# Fitting a helical minibinder to a response regulatory domain

How can a small helical protein grip a surface where oily side chains lie beside charged groups and exposed backbone? Nonpolar groups favor being covered, while polar groups give up water at a cost unless they find a new partner. This is the problem posed by our target, a response regulatory domain-containing protein from Pseudomonadota.

Target sequence: MTSASEAPVKPVILLVDDAPENLFLISSLLKDSYRVKAATGGTRALEILGNSPDVGLILLDVMMPVMDGYQVLQAIKDNPLTRDIPVIFLTALGEGSDTAHGLSLGAVDYLSKPVDAPMLLQRVSQHLRRQSSAA

Starting binder, 88 residues: SGLEELEEIQEEQREQWEEFAEEFGIDEELREIITDIVEDMQEGWFEEIEEAEEELEGEEREERVREVLEAAVEEFRSFMEFIRRKMQ

Here is the predicted structure of the unmutated complex.
């Protein structure tokens, strides 16, 4: 049995990707287990974070125009209210060297696109559990 | 003004989305997901025009506003086309 029926409130995931298609596809994978807030860009993501103290994990696309995922991660880490929120990068295939860079900047993980649903759910669950038990 | 033009575009977008959702019988759960995404797109375009009006002047401001308005029309059209293909 997979459902955690004892949770009174679903954890909140902020999903950031400049492609609305990706927001739709990934939100559809997450909706049964999580509340998803969608952001179409870095500026929108930071605005949502400023108004949503309940965000427990961030899925963050790397390649976005104007403000890329690394810039968004930097802003998150510079803000004491958001710096402890785990960030998982979403990367295109073939961006292997960028994973070391993202992790050195403070991301907790990365997932390649197109996103594999079981792996997405597993990694999101793992990093939410780590945050609640870590000191 | 740029914000007034955007509001007119966004009203048309809401009407087009409502008509699409009714035509394809989109269930409530999917409607909520798509609506959330569309609303975030619309907030993003609004903020881009606000930023242009605060940071730019004259011809540069007008060009940036026009770029945002054109992108708003095209990005919404593209997203609705994607959704239509998923519903078929």
């Amino acid at each position: 049995m997979t459902s955690a029926s004892e949770a009174p409130v679903k954890p909140v995931i902020l999903l950031v990707d400049d492609a609305p298609e990706n927001l739709f596809l990934i939100s559809s994978l997450l909706k049964d287990s999580y509340r998803v807030k969608a952001a179409t860009g870095g500026t929108r993501a930071l605005e949502i974070l400023g108004n949503s103290p309940d965000v427990g994990l961030i899925l963050l696309d790397v390649m976005m125009p104007v403000m890329d995922g690394y810039q968004v991660l930097q802003a998150i880490k510079d803000n004491p209210l958001t710096r402890d929120i785990p960030v998982i990068f979403l990367t295109a295939l073939g961006e292997g060297s960028d994973t070391a860079h993202g992790l050195s900047l403070g991301a907790v993980d990365y997932l390649s696109k197109p996103v594999d649903a079981p792996m997405l759910l597993q990694r999101v669950s793992q990093h939410l559990r780590r945050q609640s038990s870590a000191a | 003004s740029g914000l007034e033009e955007l509001e007119e575009i966004q009203e048309e977008q809401r009407e087009q989305w409502e008509e699409f959702a009714e035509e394809f019988g989109i269930d409530e759960e999917l409607r909520e997901i798509i609506t959330d995404i569309v609303e975030d797109m619309q907030e993003g375009w609004f903020e881009e025009i606000e930023e242009a009006e605060e940071e730019l002047e004259g011809e540069e401001r007008e060009e940036r506003v026009r770029e945002v308005l054109e992108a708003a029309v095209e990005e919404f059209r593209s997203f609705m086309e994607f959704i239509r293909r998923k519903m078929q």

The site spans a target helix carrying P20, L23, F24, S27 and K31, a strand from R35 to A39, and the region around T40 and R44. The binder meets it with its second helix (edited here between positions 29 and 51) and its third (75 to 86).

All structures and changes in binding here are computed, not measured. Each design is built on the best so far, the current lead, and compared with it. Residues belong to the binder unless labelled as the target's.

## 1. Positions 30 and 82

Q: L30 rests on target F24, and F82 on target E21, F24 and L25. Which way does predicted affinity move with L30->E + F82->N?

A: Sharply downward. E30 only grazes the target, and N82 keeps just target E21. Both edits withdraw nonpolar cover from target F24, a likely reason, though their shares cannot be separated.

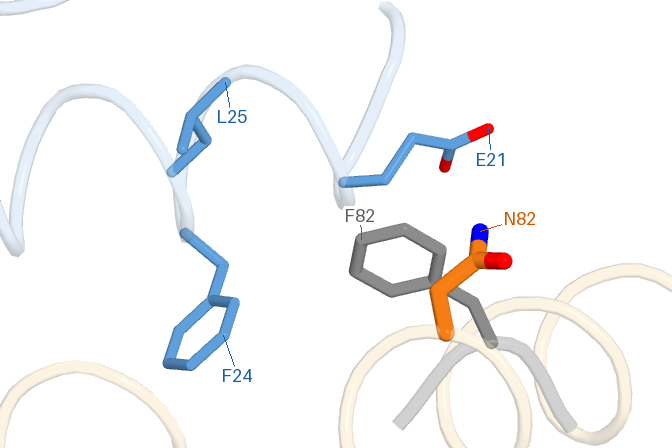
F82->N beside target E21, F24 and L25, with the old side chain gray, the new one orange and target residues blue. Throughout, dashed lines are the polar contacts of just the one model drawn; the discussion ignores those that don't recur across predictions.

## 2. Positions 29 and 82

Q: E29 sits near the like-charged target D32, and F82 covers target E21, F24 and L25. For E29->Q + F82->H, what is the direction of any predicted change in binding?

A: Downward: binding deteriorates. Q29 hydrogen-bonds to target K10 and the backbone of target K31 and Y34, but H82 reaches only target E21. The lost nonpolar contact probably outweighs the new bonds.

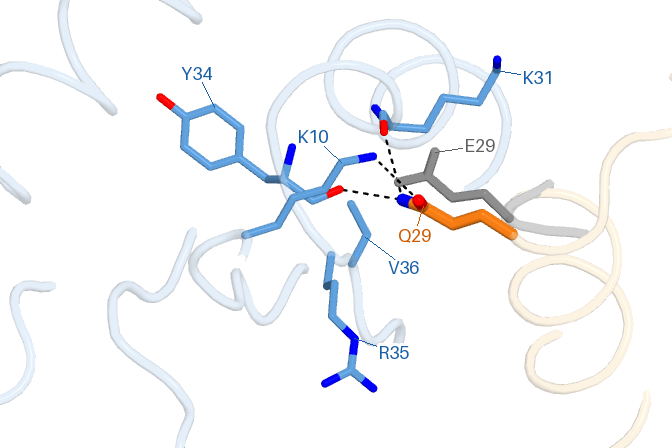
E29->Q near target K10, K31 and Y34, with the old binder laid onto the new pose.

## 3. Positions 40 and 43

Q: D40 touches target A39, hydrogen-bonds to target T40 and forms a salt bridge with target R44, which E43 also touches. Is D40->S + E43->V predicted to strengthen or weaken binding?

A: To strengthen it, so this design becomes the current lead. Both positions let go of target R44, and V43 finds no lasting partner. S40 keeps the hydrogen bonds to target T40 and adds one through its own backbone. A small serine may let the helix settle closer, though either edit could be responsible.

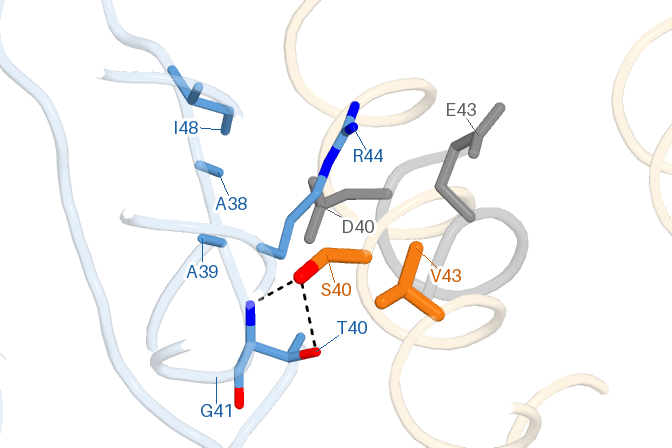
D40->S + E43->V beside target A39, T40 and R44.

## 4. Positions 29 and 41

Q: In the current lead, E29 forms a salt bridge with target K10, and M41 lies against target P20. Would you expect E29->Y + M41->T to loosen the hold?

A: Yes, the modelled hold loosens. Y29 trades the salt bridge for contact with target K31 and a hydrogen bond to the backbone of target Y34. T41 touches target P20 and T40, and E75 also reaches that proline. Threonine may be a poorer fit, being shorter and less suited to helices, but the contacts give no clear explanation.

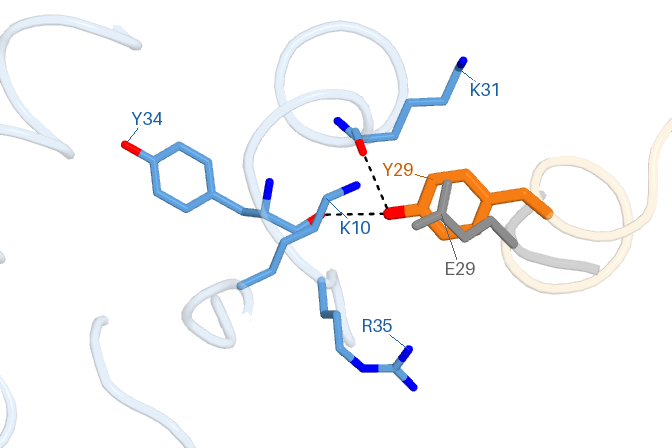
E29->Y near target K10, K31 and Y34.

## 5. Positions 33 and 37

Q: I33 lies against target S27, K31 and V36, and I37 against target P20, L23 and F24. True or false: I33->H + I37->Y is predicted to bind less tightly than the current lead.

A: True, by a wide margin. The design cannot be placed on the target with confidence, so its contacts are unknown. Rings with polar groups may not fit where compact isoleucines sat.

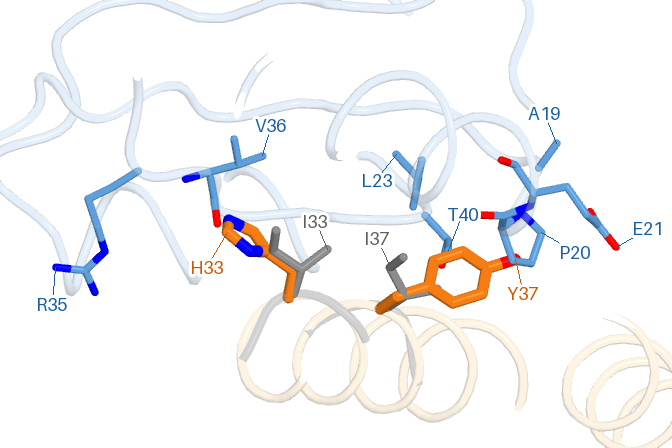
I33->H + I37->Y laid onto the earlier design's pose, near target P20, L23 and V36.

## 6. Positions 29 and 37

Q: E29 pairs with target K10, and I37 nestles among target P20, L23 and F24. Where does predicted affinity go with E29->R + I37->Q?

A: Steeply downward, and again no reliable binding arrangement emerges. Arginine would put a positive charge near a target lysine, and glutamine an amide on an oily patch. Either could be costly.

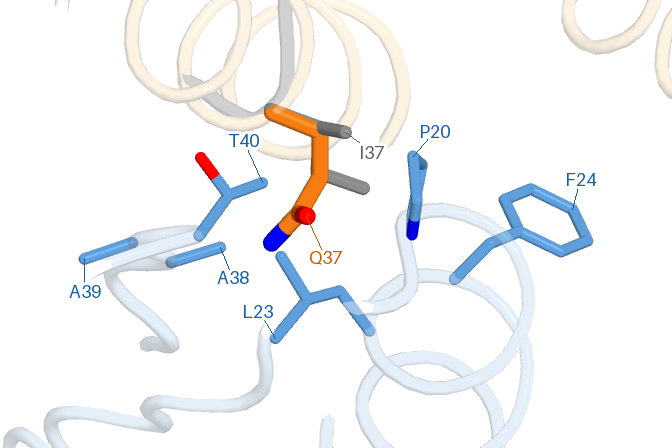
I37->Q laid onto the earlier design's pose, near target P20, L23 and F24.

## 7. Positions 43 and 83

Q: V43 has no lasting target contact, while I83 touches target F24. In which direction, if any, does V43->E + I83->K shift computed binding?

A: Downward, and heavily. E43 gains a salt bridge with target R44 but sits near the like-charged target E47, and S40 loses the hydrogen bond from its backbone to target T40. K83 still touches target F24, bringing a charge to a nonpolar patch. These costs plausibly outweigh the salt bridge.

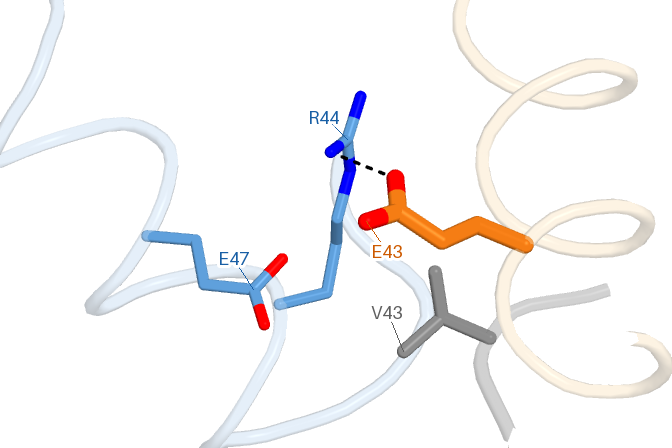
V43->E beside target R44 and E47.

## 8. Positions 40 and 51

Q: S40 touches target A39 and hydrogen-bonds to target T40, while E51 has no regular partner. Does S40->W + E51->L strengthen or weaken predicted binding?

A: It weakens it greatly. W40 merely brushes target T40, with the hydrogen bonds gone, and L51 stays uninvolved. Tryptophan is probably too bulky for this close approach.

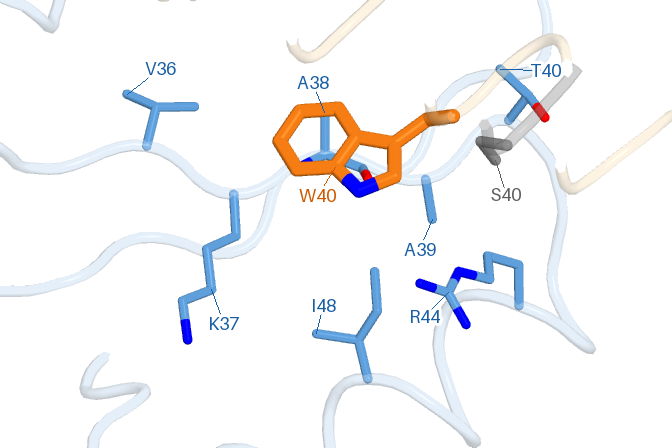
S40->W near target A39, T40 and R44.

## 9. Positions 33 and 51

Q: I33 contacts target S27, K31 and V36, and E51 is free of the target. Would you expect I33->Y + E51->K to loosen the hold?

A: Yes, it is predicted to loosen. Y33 hydrogen-bonds to target S27 and the backbone of target L23, while K51 finds no partner. Elsewhere, E29 loses target K10, S40 loses target A39, and F79 loses target F24. The larger ring may gain its bonds by nudging the binder out of position.

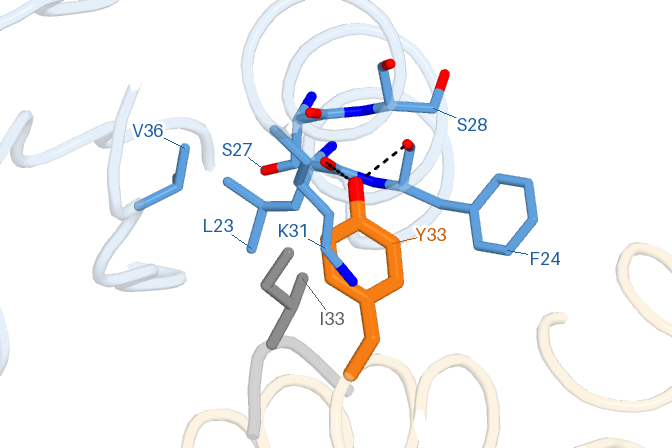
I33->Y among target L23, S27, K31 and V36.

## 10. Positions 29 and 36

Q: E29 has its salt bridge with target K10, and D36 only skims target V36, K37 and A38. True or false: E29->D + D36->Q binds less tightly than the current lead in the model.

A: False; it binds more tightly and becomes the current lead. Q36 hydrogen-bonds to the backbone of target V36 and A38. Its longer side chain, with an amide that both donates and accepts, suits a strand edge and probably explains the gain, although it is not tested alone. The gain comes despite D29 losing the salt bridge and binder E47 nearing the like-charged target E47.

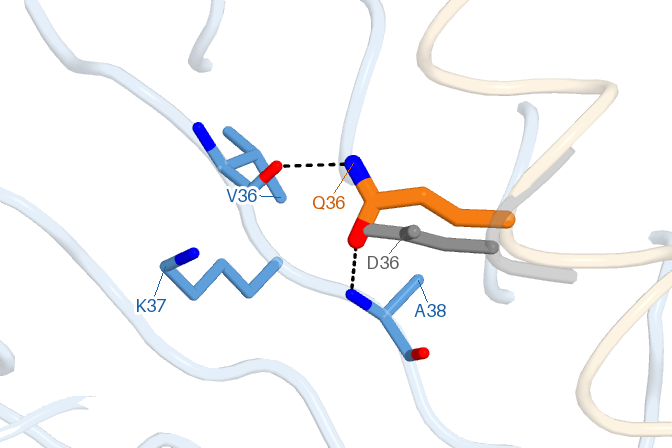
D36->Q alongside target V36, K37 and A38.

## 11. Positions 75 and 86

Q: E75 makes no consistent target contact, and K86 leans on target F24. Which way does predicted affinity move with E75->S + K86->Q?

A: Nowhere; it stays about level, and the edits are not kept. S75 remains unengaged, and Q86 still touches target F24. That contact seems not to need a positive charge.

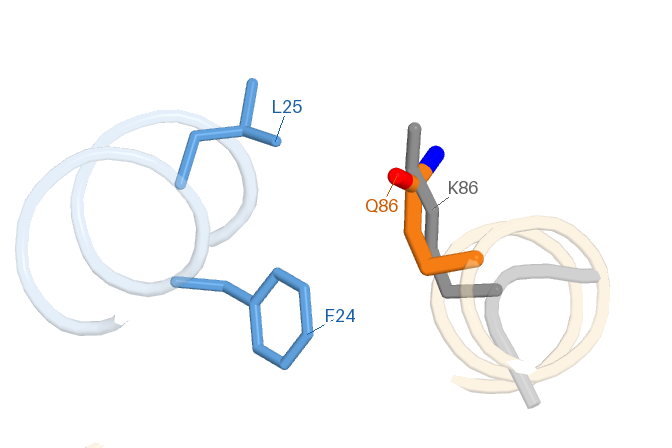
K86->Q beside target F24 and L25.

## 12. Positions 37 and 78

Q: I37 meets target P20, L23 and F24, while S78 hardly reaches target E21. For I37->M + S78->R, what is the direction of any predicted change?

A: Downward: binding deteriorates badly. M37 keeps target L23 and F24 but loses target P20, and I33 slips off target K31. R78 forms no lasting contact. Methionine is nonpolar too, so isoleucine's branched shape may matter, though the arginine could contribute.

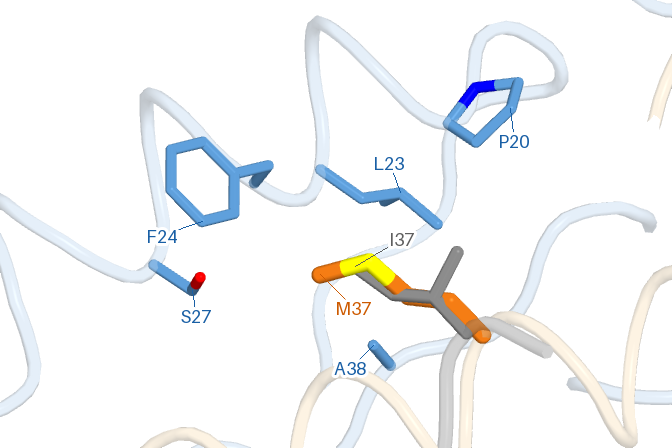
I37->M among target P20, L23 and F24.

## 13. Positions 30 and 36

Q: L30 touches target F24 and K31, and Q36 bonds to the backbone of target V36 and A38. Is L30->K + Q36->K predicted to strengthen or weaken binding?

A: To weaken it severely. K30 only grazes target F24, and K36 only grazes target V36. Lysine's side chain cannot accept hydrogen bonds, and its charge is costly to bury, so both edits probably hurt.

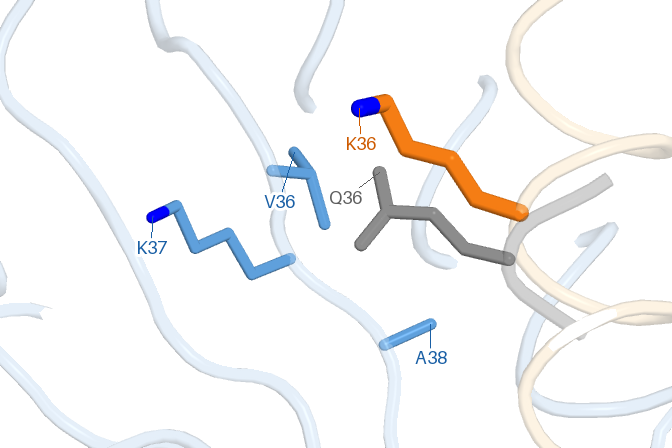
Q36->K alongside target V36, K37 and A38.

## 14. Positions 30 and 79

Q: L30 contacts target F24 and K31, and F79 spans target P20 and F24. Would you expect L30->I + F79->A to loosen the hold?

A: Yes, the computed hold loosens. I30 keeps only target K31, and A79 only target P20. F82 also loses target F24, although K86 picks up target L25. Both new residues are nonpolar, which suggests that covering target F24 also takes the proper size and shape.

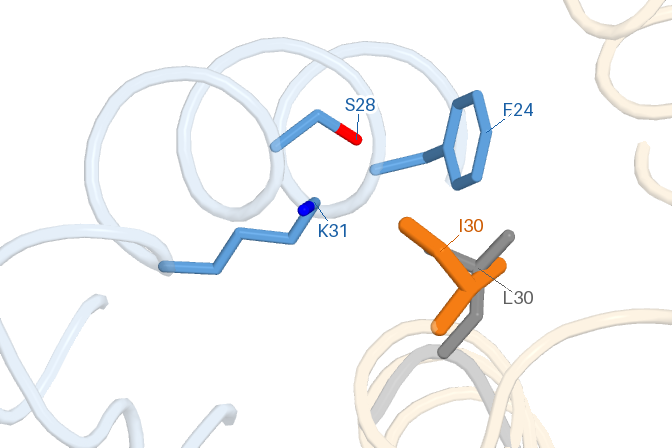
L30->I near target F24, S28 and K31.

## 15. Positions 36 and 82

Q: Q36 hydrogen-bonds to the target strand, and F82 covers target E21, F24 and L25. True or false: Q36->I + F82->R is predicted to bind less tightly than the current lead.

A: True, far less tightly, and the model finds no trustworthy placement. Isoleucine's side chain cannot hydrogen-bond, and arginine would bring charge to a largely oily surface. Either mismatch could account for the result.

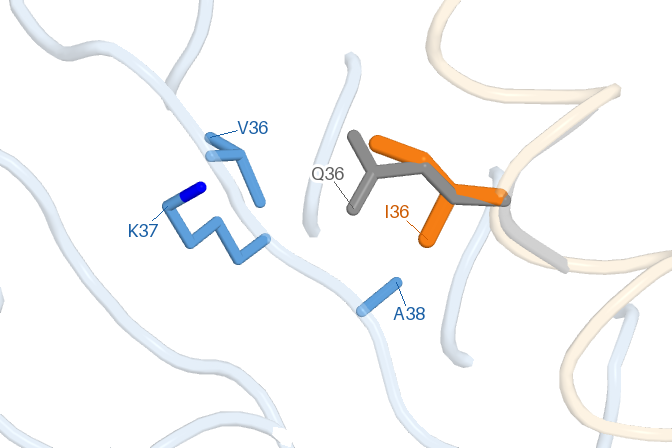
Q36->I laid onto the earlier design's pose, beside target V36, K37 and A38.

## 16. Positions 33 and 47

Q: I33 rests against target S27 and K31. Binder E47 touches target T43 and lies near target E47. Where does predicted affinity go with I33->H + E47->Q?

A: Far downward. H33 has no stable contact, Q47 only brushes its target neighbors, and F79 gains target E21. Removing a charge repulsion might be expected to help, so the lost contacts at position 33 are the likelier cause.

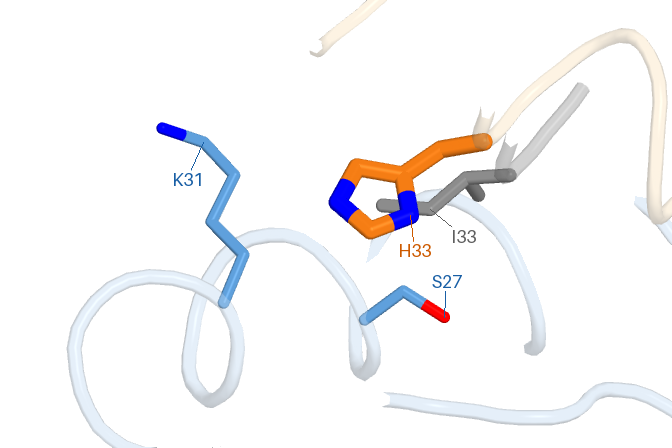
I33->H near target S27 and K31.

## 17. Positions 33 and 34

Q: I33 touches target S27 and K31, and I34 touches target F24. In which direction, if any, does I33->N + I34->M shift modelled binding?

A: Strongly downward. N33 swaps its nonpolar contacts for a hydrogen bond to target S27, while M34 still meets target F24. Q36 loses its bond to the backbone of target V36. As with tyrosine, a hydrogen bond at position 33 seems a poor substitute for a snug fit.

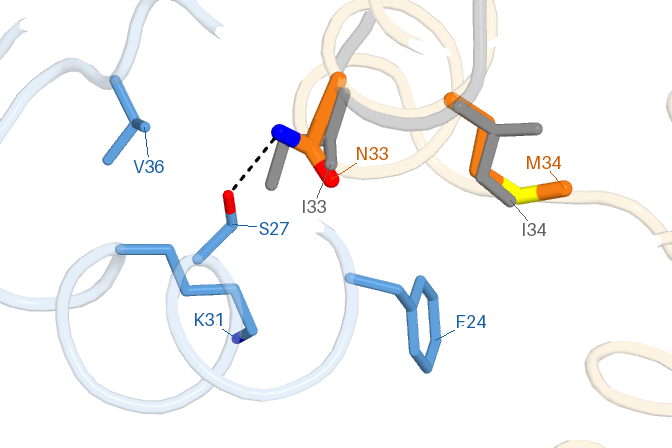
I33->N + I34->M near target F24, S27, K31 and V36.

## 18. Positions 40 and 83

Q: S40 touches target A39 and bonds to target T40 through both side chain and backbone. I83 contacts target F24. Does S40->A + I83->V strengthen or weaken predicted binding?

A: It weakens it. A40 retains the bond from its own backbone but loses the others, along with target A39. V83 still reaches target F24. Serine's hydroxyl probably matters as well as its small size, though the shorter valine may also cost something.

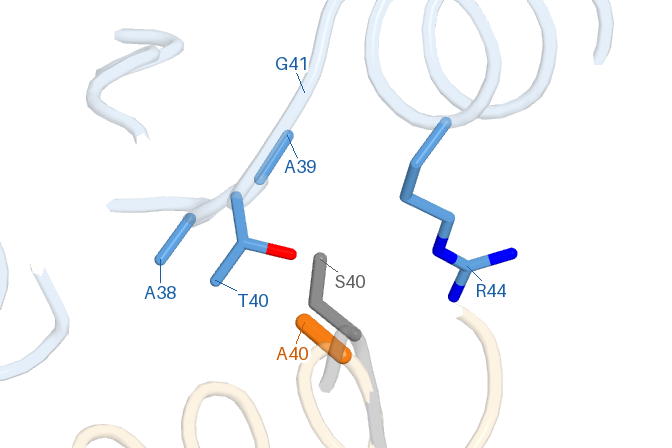
S40->A beside target A39 and T40.

## What this target wants

The best design is design 10, carrying E29->D + D36->Q + D40->S + E43->V. It is predicted to bind better than the start, with a confidently modelled interface.

Final binder: SGLEELEEIQEEQREQWEEFAEEFGIDEDLREIITQIVESMQVGWFEEIEEAEEELEGEEREERVREVLEAAVEEFRSFMEFIRRKMQ

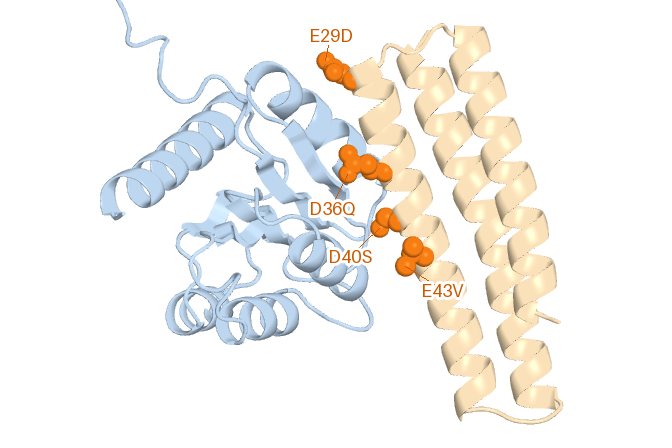
The final complex, with the target pale blue, the binder pale orange and side chains that differ from the start as orange spheres.

The predictions favor a well-fitted nonpolar cluster around target F24, made of L30, I34, I37, F79, F82 and I83. I37 and F79 also cover target P20, as does M41, while I33 rests against target S27 and K31. Beside this cluster, they favor polar groups matched to the target's backbone: glutamine at 36 for target V36 and A38, and a small hydroxyl-bearing serine at 40 for target T40. Salt bridges to target K10 and R44 appear dispensable, and positions 75 and 86 tolerate the polar replacements tried.

The predictions disfavor charged or polar groups in the cluster, rings or amides at 33 and 37, and bulk at 40. Even designs that swap one nonpolar residue for another at the interface fare worse. Because the edits come in pairs, each single-position preference remains an inference.